Researcher: This site is mostly helix, with greasy side chains lying beside charged ones. How does an antibody cover the first kind without burying the second unpaired? The target is the transposase InsH N-terminal domain-containing protein from Spirochaetia.

Target sequence: MTIPDQRAISLILFQYLSLQLSQLEDLDESSARTLIFKGLSLVPGLDIDSAEADADIVHLRFDQDPDQKEIPFSMRDAIDSLMVLWRDYSRL

Starting Fv: VH: EVQLQQPGPVLVKPGASVRMSCKASGYTSTFAVYNWVKQSHGKSLEWIGIIALFNGKTKYNQKFKGKATLTVDTSSSTAYMELNSLTSEDSAVYYCTRNGPEIIHIFIMEYWGQGTSVTVSS VL: DVVLTQTPLSLPVNIGDQASISCKSTKSLLYDDGDTYLDWYLQKPGQSPQLLIYLASNRLSGVPDRFSGSGSGTDFTLKISRVEAEDLGVYYCFQSYDDFTFGSGTKLEIK

A model of the two together, with the target as the first chain:
Amino acid sequence: MTIPDQRAISLILFQYLSLQLSQLEDLDESSARTLIFKGLSLVPGLDIDSAEADADIVHLRFDQDPDQKEIPFSMRDAIDSLMVLWRDYSRL
Amino acid sequence: EVQLQQPGPVLVKPGASVRMSCKASGYTSTFAVYNWVKQSHGKSLEWIGIIALFNGKTKYNQKFKGKATLTVDTSSSTAYMELNSLTSEDSAVYYCTRNGPEIIHIFIMEYWGQGTSVTVSS
Amino acid sequence: DVVLTQTPLSLPVNIGDQASISCKSTKSLLYDDGDTYLDWYLQKPGQSPQLLIYLASNRLSGVPDRFSGSGSGTDFTLKISRVEAEDLGVYYCFQSYDDFTFGSGTKLEIK
Repeated sequence: MTIPDQRAISLILFQYLSLQLSQLEDLDESSARTLIFKGLSLVPGLDIDSAEADADIVHLRFDQDPDQKEIPFSMRDAIDSLMVLWRDYSRL
Repeated sequence: EVQLQQPGPVLVKPGASVRMSCKASGYTSTFAVYNWVKQSHGKSLEWIGIIALFNGKTKYNQKFKGKATLTVDTSSSTAYMELNSLTSEDSAVYYCTRNGPEIIHIFIMEYWGQGTSVTVSS
Repeated sequence: DVVLTQTPLSLPVNIGDQASISCKSTKSLLYDDGDTYLDWYLQKPGQSPQLLIYLASNRLSGVPDRFSGSGSGTDFTLKISRVEAEDLGVYYCFQSYDDFTFGSGTKLEIK
């Protein structure tokens, strides 16, 4: 079994987010953060610390990784990207 | 890395309709949008419209409202354009385009199909 | 309602020359997100258009660094520092600020 790379995580996360965004009337940074953190928690085999829900960096661990490495995930970058996507989609 | 496949040339009679596909393969995203672009022989490019893959929302060039209808099939990552009531002025190459992973803004046409040539003749 | 006017319509060059193509918009293309929605495409003979420059000045990965885009608001320029044979074709500017439109095109051709 291989450890998913960041691209695979991003694909799963954005699939979840696209469904949620299609149902929203508005998005601000606080709700974007909540959606992103929830989306990360749904990635199979990904362990995240719920205490980091308000952090700028969330540390990702994979339960299949024998070394238990922590991979930093920038919430700031993710929020910024989601807000760009939301603004673009709002123009349709 | 993403490839957009469009059908080969079609010959149709005036008054008929034609529906053409644009099938994406390779890396895909649910945030994909597809644009359609018309090029008459020896002429510049005209933007027809855009459609979002995951929810089917559209925006049309006013010139093509009533002429073109855009749809998507999310399960197969395929966009469709139907042109109705064809006249000789509709003879053109029709390109589909798609945004890509490098550029976060969805309106940037990073990938282009090879185009479908439509000839309307009596 | 946004019109993009390209000049010149035809630009004859020798290989190795510098080339400069202008695109002027009837409306500012700077959006309230801080981005300028003007892109450049090249259509080589017999091929589909291909993206070169996005958001006025950003080169797509794989596009040679001899291509550069510049401009602000309504006036934009695409420059080719040293034209190669593979650069020949028709260049189009495109705006996605409002009503999404192409410029009329500039044909880069051998003198």

Modeller: Every structure and binding effect here is predicted, not measured. Numbering runs sequentially along each chain. Binder residues carry VH or VL; the others are the target's. Initially, VH CDR-H1 lies against Leu11, Phe14, Gln15 and Ser18, while VH CDR-H3 and the VL loops meet the stretch from Ser81 to Leu92.

Researcher: The first trial is VH F107D with VL Y31I. VH Phe107 packs against Asp88, Arg91 and Leu92, and VL Tyr31 against Arg91. Does the pair hurt binding?

Modeller: Yes, it hurts predicted binding, and no reliable pose emerges. Both rings beside Arg91 are gone and a carboxylate may sit near Asp88, but either substitution could be responsible.

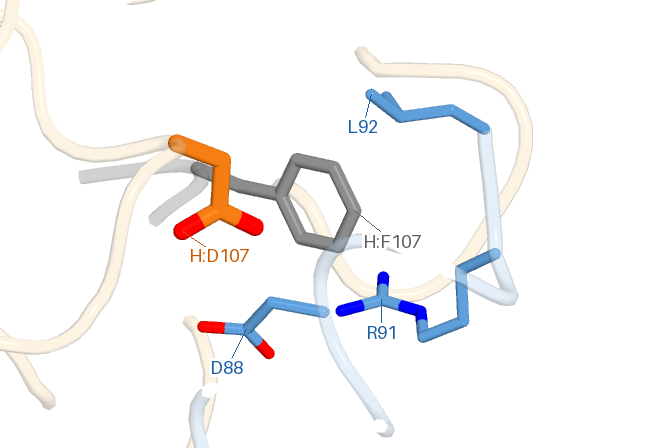
VH F107D by Asp88, Arg91 and Leu92, with the old side chain gray, the new one orange and target residues blue. Each close-up shows one of several predicted models, with close polar atoms joined by dashes; a bond that most other predictions lack is treated as absent in the text.

Researcher: Next is VH T30I/F31I/I104T with VL Y97L. VH Thr30 touches Gln15 and hydrogen-bonds to Ser18; VH Phe31 contacts Phe14, Ser18, Leu21, Leu85 and Tyr89. VH Ile104 covers Ser81, Val84 and Leu85, and the VL Tyr97 backbone bonds to Arg91. Tighter, looser or the same?

Modeller: Looser, by prediction. VH Ile30 loses the Ser18 bond, VH Ile31 loses Leu21 and Leu85, and VH Thr104 also leaves Leu85. VH His105 stops bonding to Asp88. Thinner hydrophobic cover is a plausible cause, though no substitution is isolated.

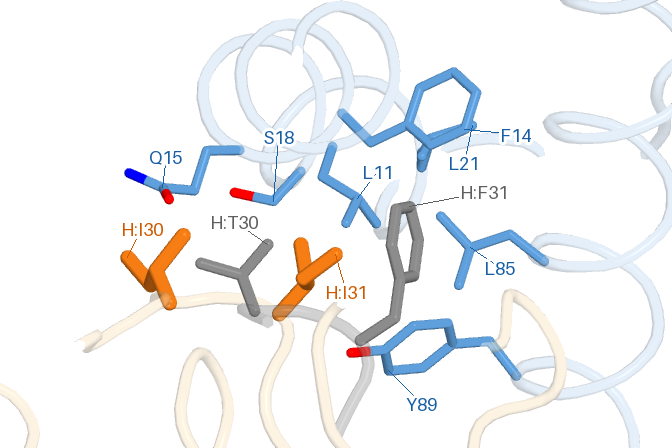
VH T30I/F31I near Phe14, Gln15, Ser18, Leu85 and Tyr89.

Researcher: Take VH I50F/I104Y/F107W with VL Y37Q. VH Ile50 rests on Leu92, VH Ile104 and VH Phe107 lie along the same helix, and VL Tyr37 grazes Asp88 and Arg91. Does this cost us anything?

Modeller: Yes, much of the predicted binding is lost, with no dependable pose. Enlarging three packed side chains together may overcrowd the interface.

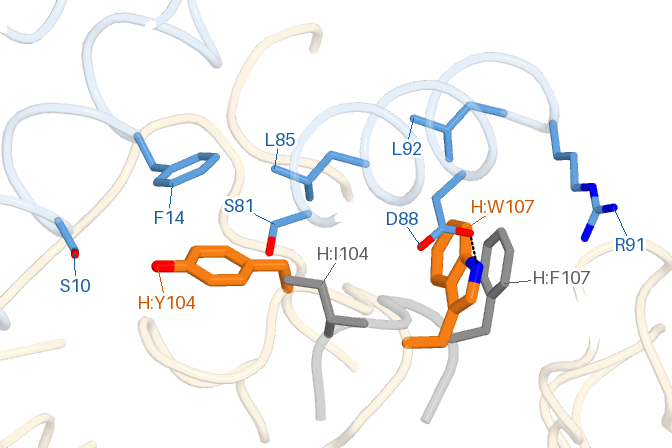
VH I104Y/F107W near Phe14, Leu85, Asp88, Arg91 and Leu92.

Researcher: Now VH Y27H/F107L with VL D32L/S96A. Besides VH Phe107, this replaces VH Tyr27 on Leu11, VL Asp32, which has no stable contact, and VL Ser96, whose backbone bonds to Arg91. Is it stronger than the running best?

Modeller: No, it is predicted to be weaker. VH His27 leaves Leu11, VH Leu107 misses Leu92, and the VH His105 bond to Asp88 disappears. VL Ala96 keeps its backbone bond, and VL Leu32 only brushes Arg87. The lost packing may contribute.

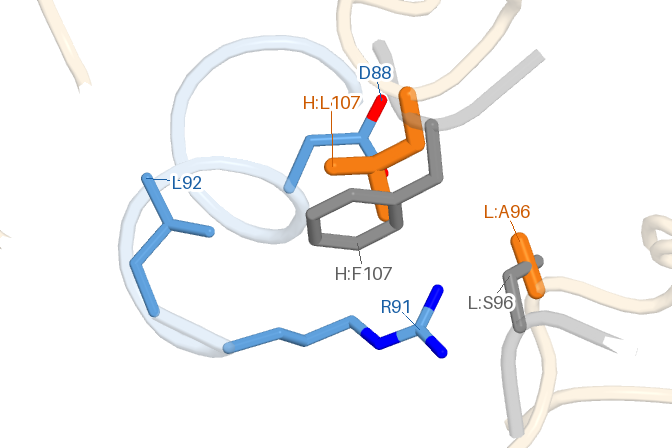
VH F107L and VL S96A beside Asp88, Arg91 and Leu92.

Researcher: Does VL Y97L alone hurt? The CDR-L3 tyrosine meets Arg91 through its backbone.

Modeller: No, computed binding is essentially unchanged. Leucine makes the same backbone bond, so the ring seems dispensable. The starting design remains the running best.

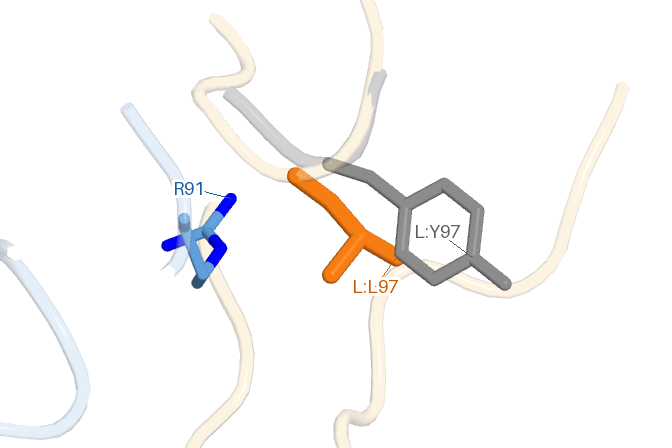
VL Y97L beside Arg91.

Researcher: VH Ser29, in CDR-H1, has no lasting target contact. What is the verdict on VH S29F?

Modeller: Tighter in the prediction, so it becomes the running best. The ring only skims Gln15, while VH Ile104 gains packing on Phe14. The loop may settle differently, but that faint direct contact hardly explains the gain.

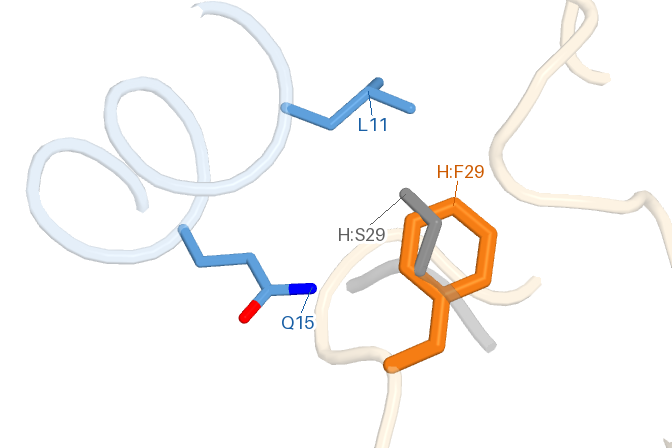
VH S29F near Leu11 and Gln15.

Researcher: VH Thr30 now lightly touches Gln15 and Ser18, and VL Tyr97 keeps its backbone bond. Does VH T30I with VL Y97R cost anything?

Modeller: Yes, predicted binding is lost. VH Ile30 meets Ser10 and Phe14 instead, VH Phe31 leaves Gln15 and Ser18, and VH Phe54 leaves Ser22. VL Arg97 still bonds to Arg91. Losing a hydroxyl may shift CDR-H1, or the added positive charge may be unwelcome near Arg91.

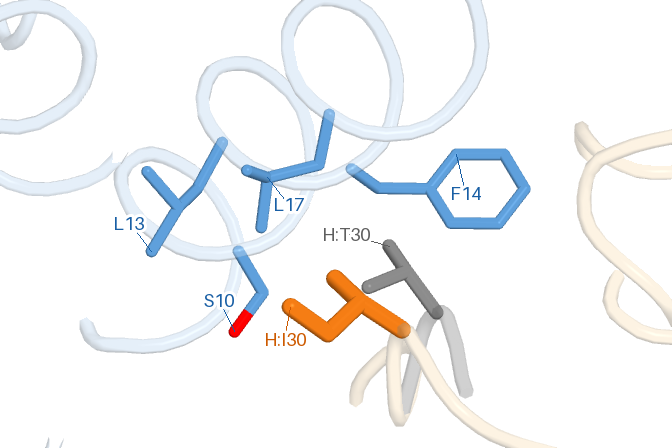
VH T30I near Ser10, Leu13, Phe14 and Leu17, with the old binder laid onto the new pose.

Researcher: VL Y97F removes just the hydroxyl from that residue bonded to Arg91. Is this variant stronger than the running best?

Modeller: No, it is predicted to be equivalent. The backbone bond persists, again suggesting that the side chain contributes little.

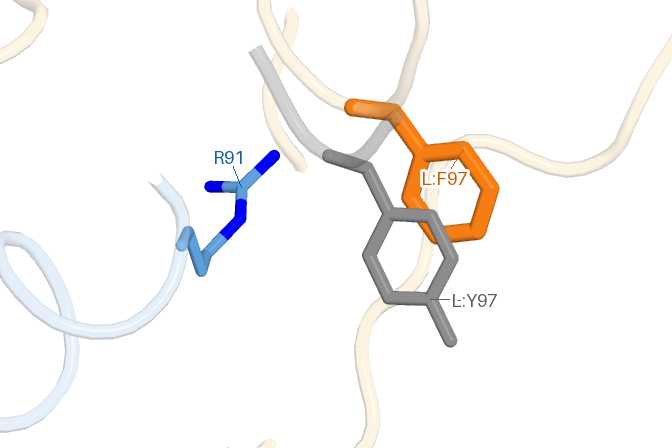
VL Y97F beside Arg91.

Researcher: Consider VH F31V/A52S/I106A with VL Y97L. VH Phe31 spans Phe14, Leu85, Tyr89 and their neighbours, and VH Ala52 touches Tyr89. VH Ile106 packs against Asp88 and Tyr89 and bonds to Asp88 through its backbone; VL Tyr97 bonds to Arg91. Does this hurt?

Modeller: Yes, predicted binding suffers badly, and the pose is uncertain. VL Y97L was neutral alone, which points to the VH substitutions. Together they probably strip nonpolar cover from Tyr89.

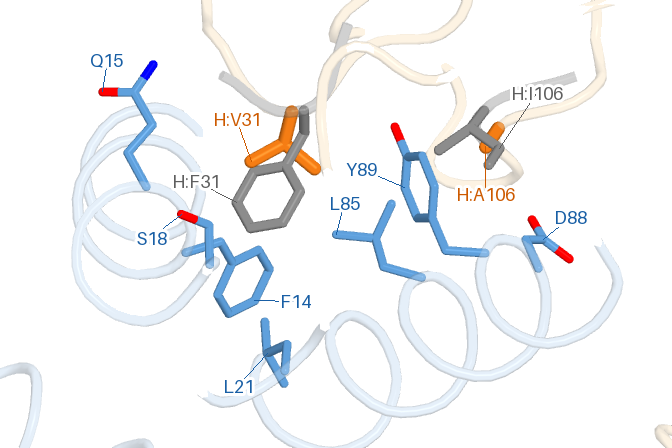
VH F31V/I106A near Phe14, Leu85, Asp88 and Tyr89.

Researcher: VH Lys57, in CDR-H2, just reaches Leu92. Is VH K57Y tighter, looser or the same?

Modeller: Looser, as modelled. The tyrosine brushes Ser22 instead, and VH Ile104 loses Phe14. Leu92 ends the target sequence shown, so a flexible, positive side chain may suit its exposed backbone oxygens better.

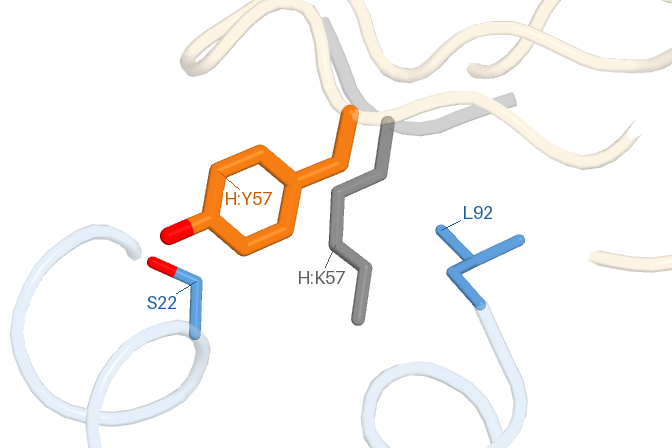
VH K57Y near Ser22 and Leu92.

Researcher: VH Pro101, in CDR-H3, makes slight contact with Leu11. Does VH P101G cost us anything?

Modeller: No cost; predicted binding holds. Glycine stays marginally in touch with Leu11, while VH Thr30 gains Ser18 and VH Phe31 loses Gln15. Proline's rigidity seems unnecessary, but with no gain the running best stands.

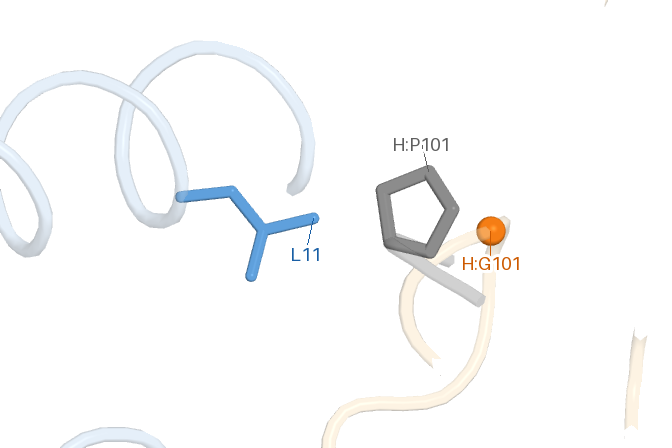
VH P101G beside Leu11.

Researcher: VH F29R/F107Y changes the ring skimming Gln15 and the ring against Asp88, Arg91 and Leu92. Is it a stronger binder?

Modeller: No, it is predicted to be far weaker, without a credible pose. Both positions become more polar, which could be costly on burial. The hydroxyl and the arginine cannot be judged separately.

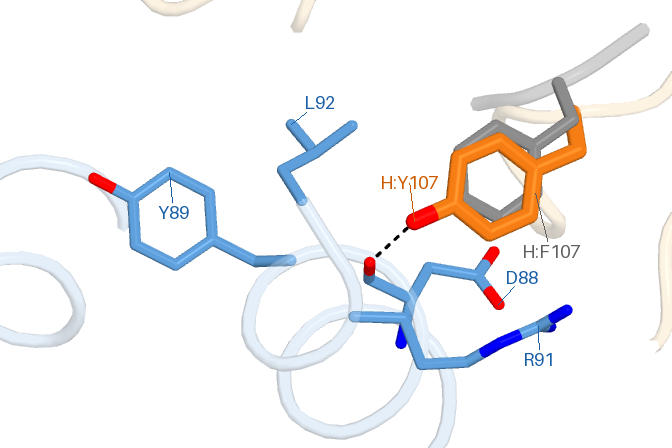
VH F107Y near Asp88, Tyr89, Arg91 and Leu92.

Researcher: Does VH F107K alone hurt? It puts an amine where the ring meets Asp88, Arg91 and Leu92.

Modeller: Yes, it sharply hurts predicted binding, leaving no trustworthy pose. Lysine could in principle pair with Asp88, but it also approaches Arg91 and lacks a flat face. This spot apparently wants nonpolar packing.

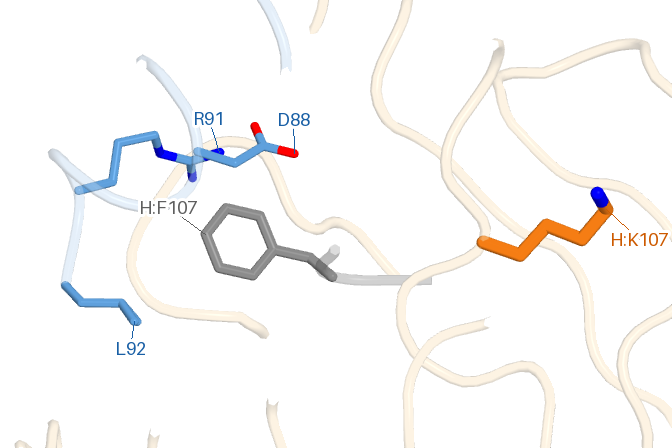
VH F107K near Asp88, Arg91 and Leu92, with the variant laid onto the earlier design's pose.

Researcher: Next is VH F31I with VL Y37F. VH Phe31 contacts Phe14, Gln15, Ser18, Leu21, Leu85 and Tyr89, and VL Tyr37 now hydrogen-bonds to Asp88. Your verdict?

Modeller: Tighter, by prediction, and both are carried forward. VH Ile31 keeps Gln15, Leu85 and the backbone bond to Tyr89. VL Phe37 trades the Asp88 bond for packing against Arg87 and Arg91. VL Asp35 gains a salt bridge to Arg87, and the VH Thr30 backbone bonds to Gln15. Better engagement of the arginines may outweigh the lost contacts, though neither substitution earns separate credit. VH F31I also appeared in a losing combination, so its company matters.

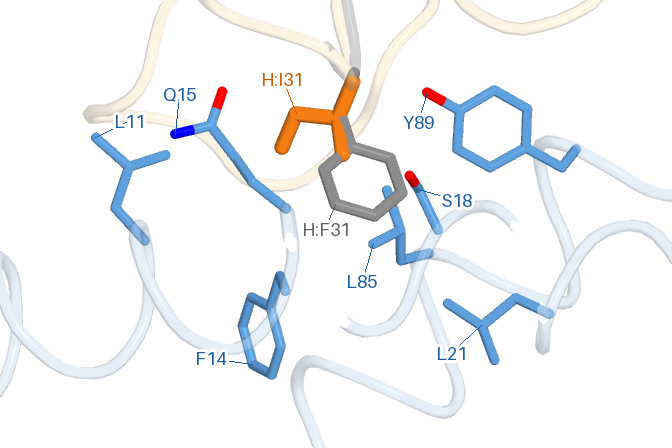
VH F31I near Phe14, Gln15, Leu85 and Tyr89.

Researcher: VH Ala32 only grazes Tyr89. Does the much bulkier VH A32W cost anything?

Modeller: No, computed binding holds level, and the running best stays. The indole hardly touches Tyr89 either. VH Phe29 gains Gln15 and VH Thr30 bonds to Ser18, but VH Thr30 and VH Ile31 lose contacts with Gln15. These exchanges may cancel.

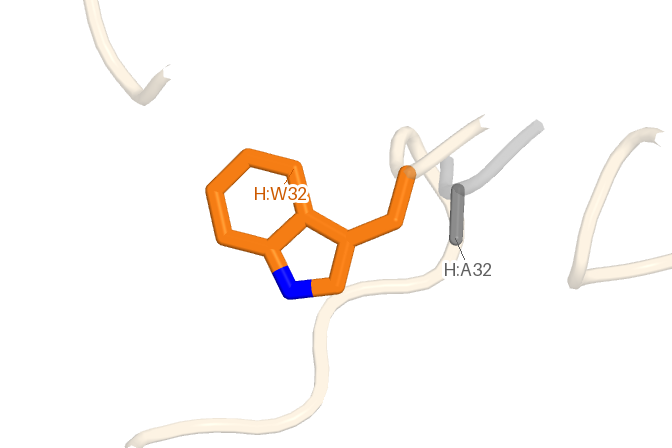
VH A32W, with no target residue close enough to be drawn.

Researcher: VH Phe107 still sits against Asp88, Arg91 and Leu92. Is VH F107D, by itself, stronger than the running best?

Modeller: No, far weaker in the prediction, with no settled pose. Since both charges fail here, losing the ring's packing and burying a charge are the likeliest shared explanations.

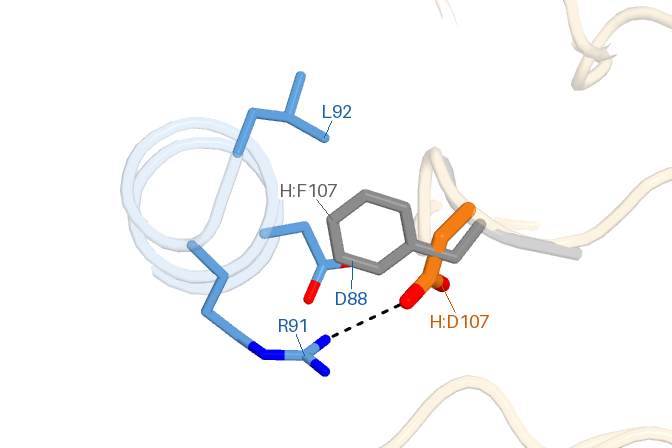
VH F107D beside Asp88, Arg91 and Leu92.

Researcher: Does VL Y97L hurt on this running best, where the tyrosine backbone still bonds to Arg91?

Modeller: No, predicted binding is essentially unchanged. The bond survives, as expected for a main-chain contact, and tyrosine stays.

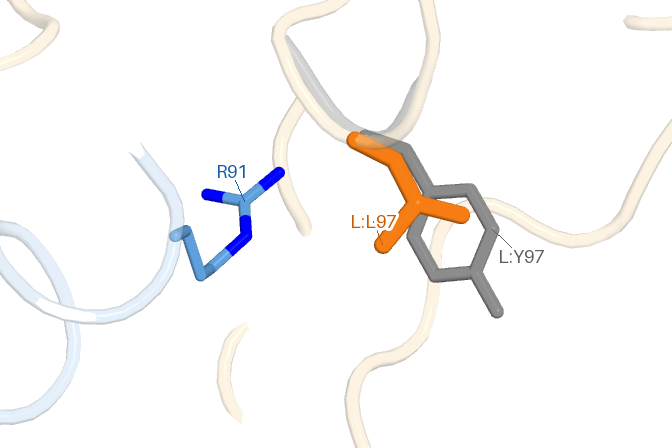
VL Y97L next to Arg91.

Researcher: Take VH A32W/V33A with VL Y31W/F100L. VH Ala32 and VH Val33 brush Tyr89, VL Tyr31 packs against Arg87 and Arg91, and VL Phe100 grazes Arg91. Tighter, looser or the same?

Modeller: Tighter, as predicted, and all four are kept. VH Trp32 now packs on Leu11, and VL Trp31 lies against both arginines, where a broad indole could favor cation–π contact. VH Ala33 and VL Leu100 make no stable target contact. VH Tyr27 gains a bond to Gln15, VH Phe29 reaches Ile12 and VH Ile31 regains Phe14, while VH Ile50 leaves Leu92. VH A32W was neutral alone, so the smaller neighbour may give it room, but that remains an inference.

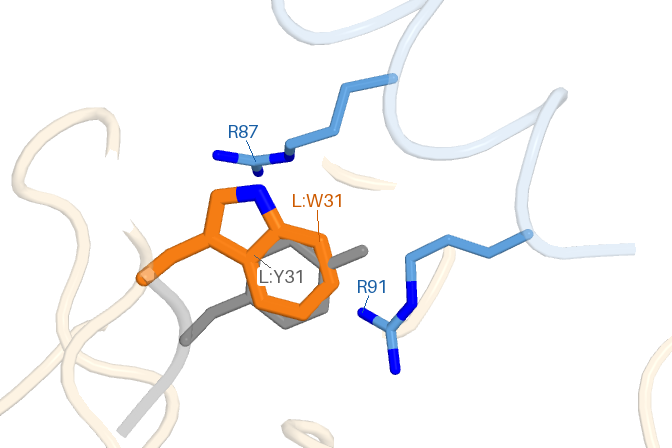
VL Y31W beside Arg87 and Arg91.

Researcher: Which design comes out best overall?

Modeller: That one, carrying VH S29F/F31I/A32W/V33A and VL Y31W/Y37F/F100L. It is predicted to bind far better than the start, with a confidently modelled interface.

Final Fv: VH: EVQLQQPGPVLVKPGASVRMSCKASGYTFTIWAYNWVKQSHGKSLEWIGIIALFNGKTKYNQKFKGKATLTVDTSSSTAYMELNSLTSEDSAVYYCTRNGPEIIHIFIMEYWGQGTSVTVSS VL: DVVLTQTPLSLPVNIGDQASISCKSTKSLLWDDGDTFLDWYLQKPGQSPQLLIYLASNRLSGVPDRFSGSGSGTDFTLKISRVEAEDLGVYYCFQSYDDLTFGSGTKLEIK

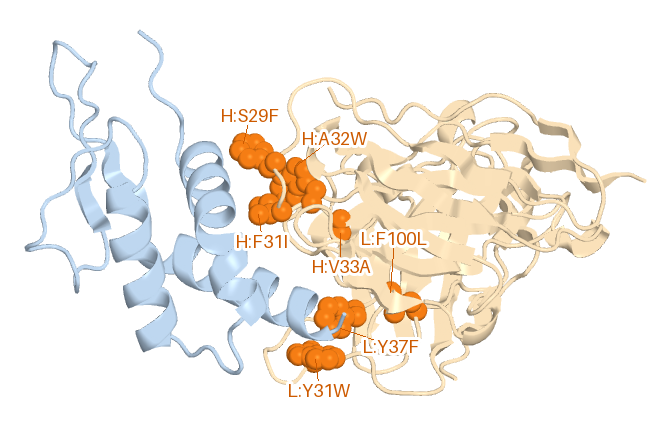
The whole final complex, target pale blue and binder pale orange, with side chains that differ from the start as orange spheres.

Researcher: So what does this target want from a binder?

Modeller: The predictions favor nonpolar cover with polar partners around it. VH Phe107 belongs against Asp88, Arg91 and Leu92; every variant replacing it fared worse, although only the charged replacements were isolated. VH Ile104 and VH Ile31 cover Phe14 and Leu85, while VH Ile106 and VH Phe54 pack on Tyr89. Aromatics at VH 29 and VH 32 cover Leu11, with VH Tyr27 and VH Thr30 hydrogen-bonding to Gln15.

Around Arg87 and Arg91, the predictions favor rings at VL 31 and VL 37, plus VL Asp33 and VL Asp35 for salt bridges to Arg87. Backbone bonds from VL 96 and VL 97 hold Arg91, and leucine or phenylalanine serves as well as tyrosine at VL 97. Keep VH Lys57 by Leu92. Avoid charge at VH 107, and be wary of losing the VH Thr30 hydroxyl, shrinking several side chains around Tyr89, or enlarging several packed ones at once.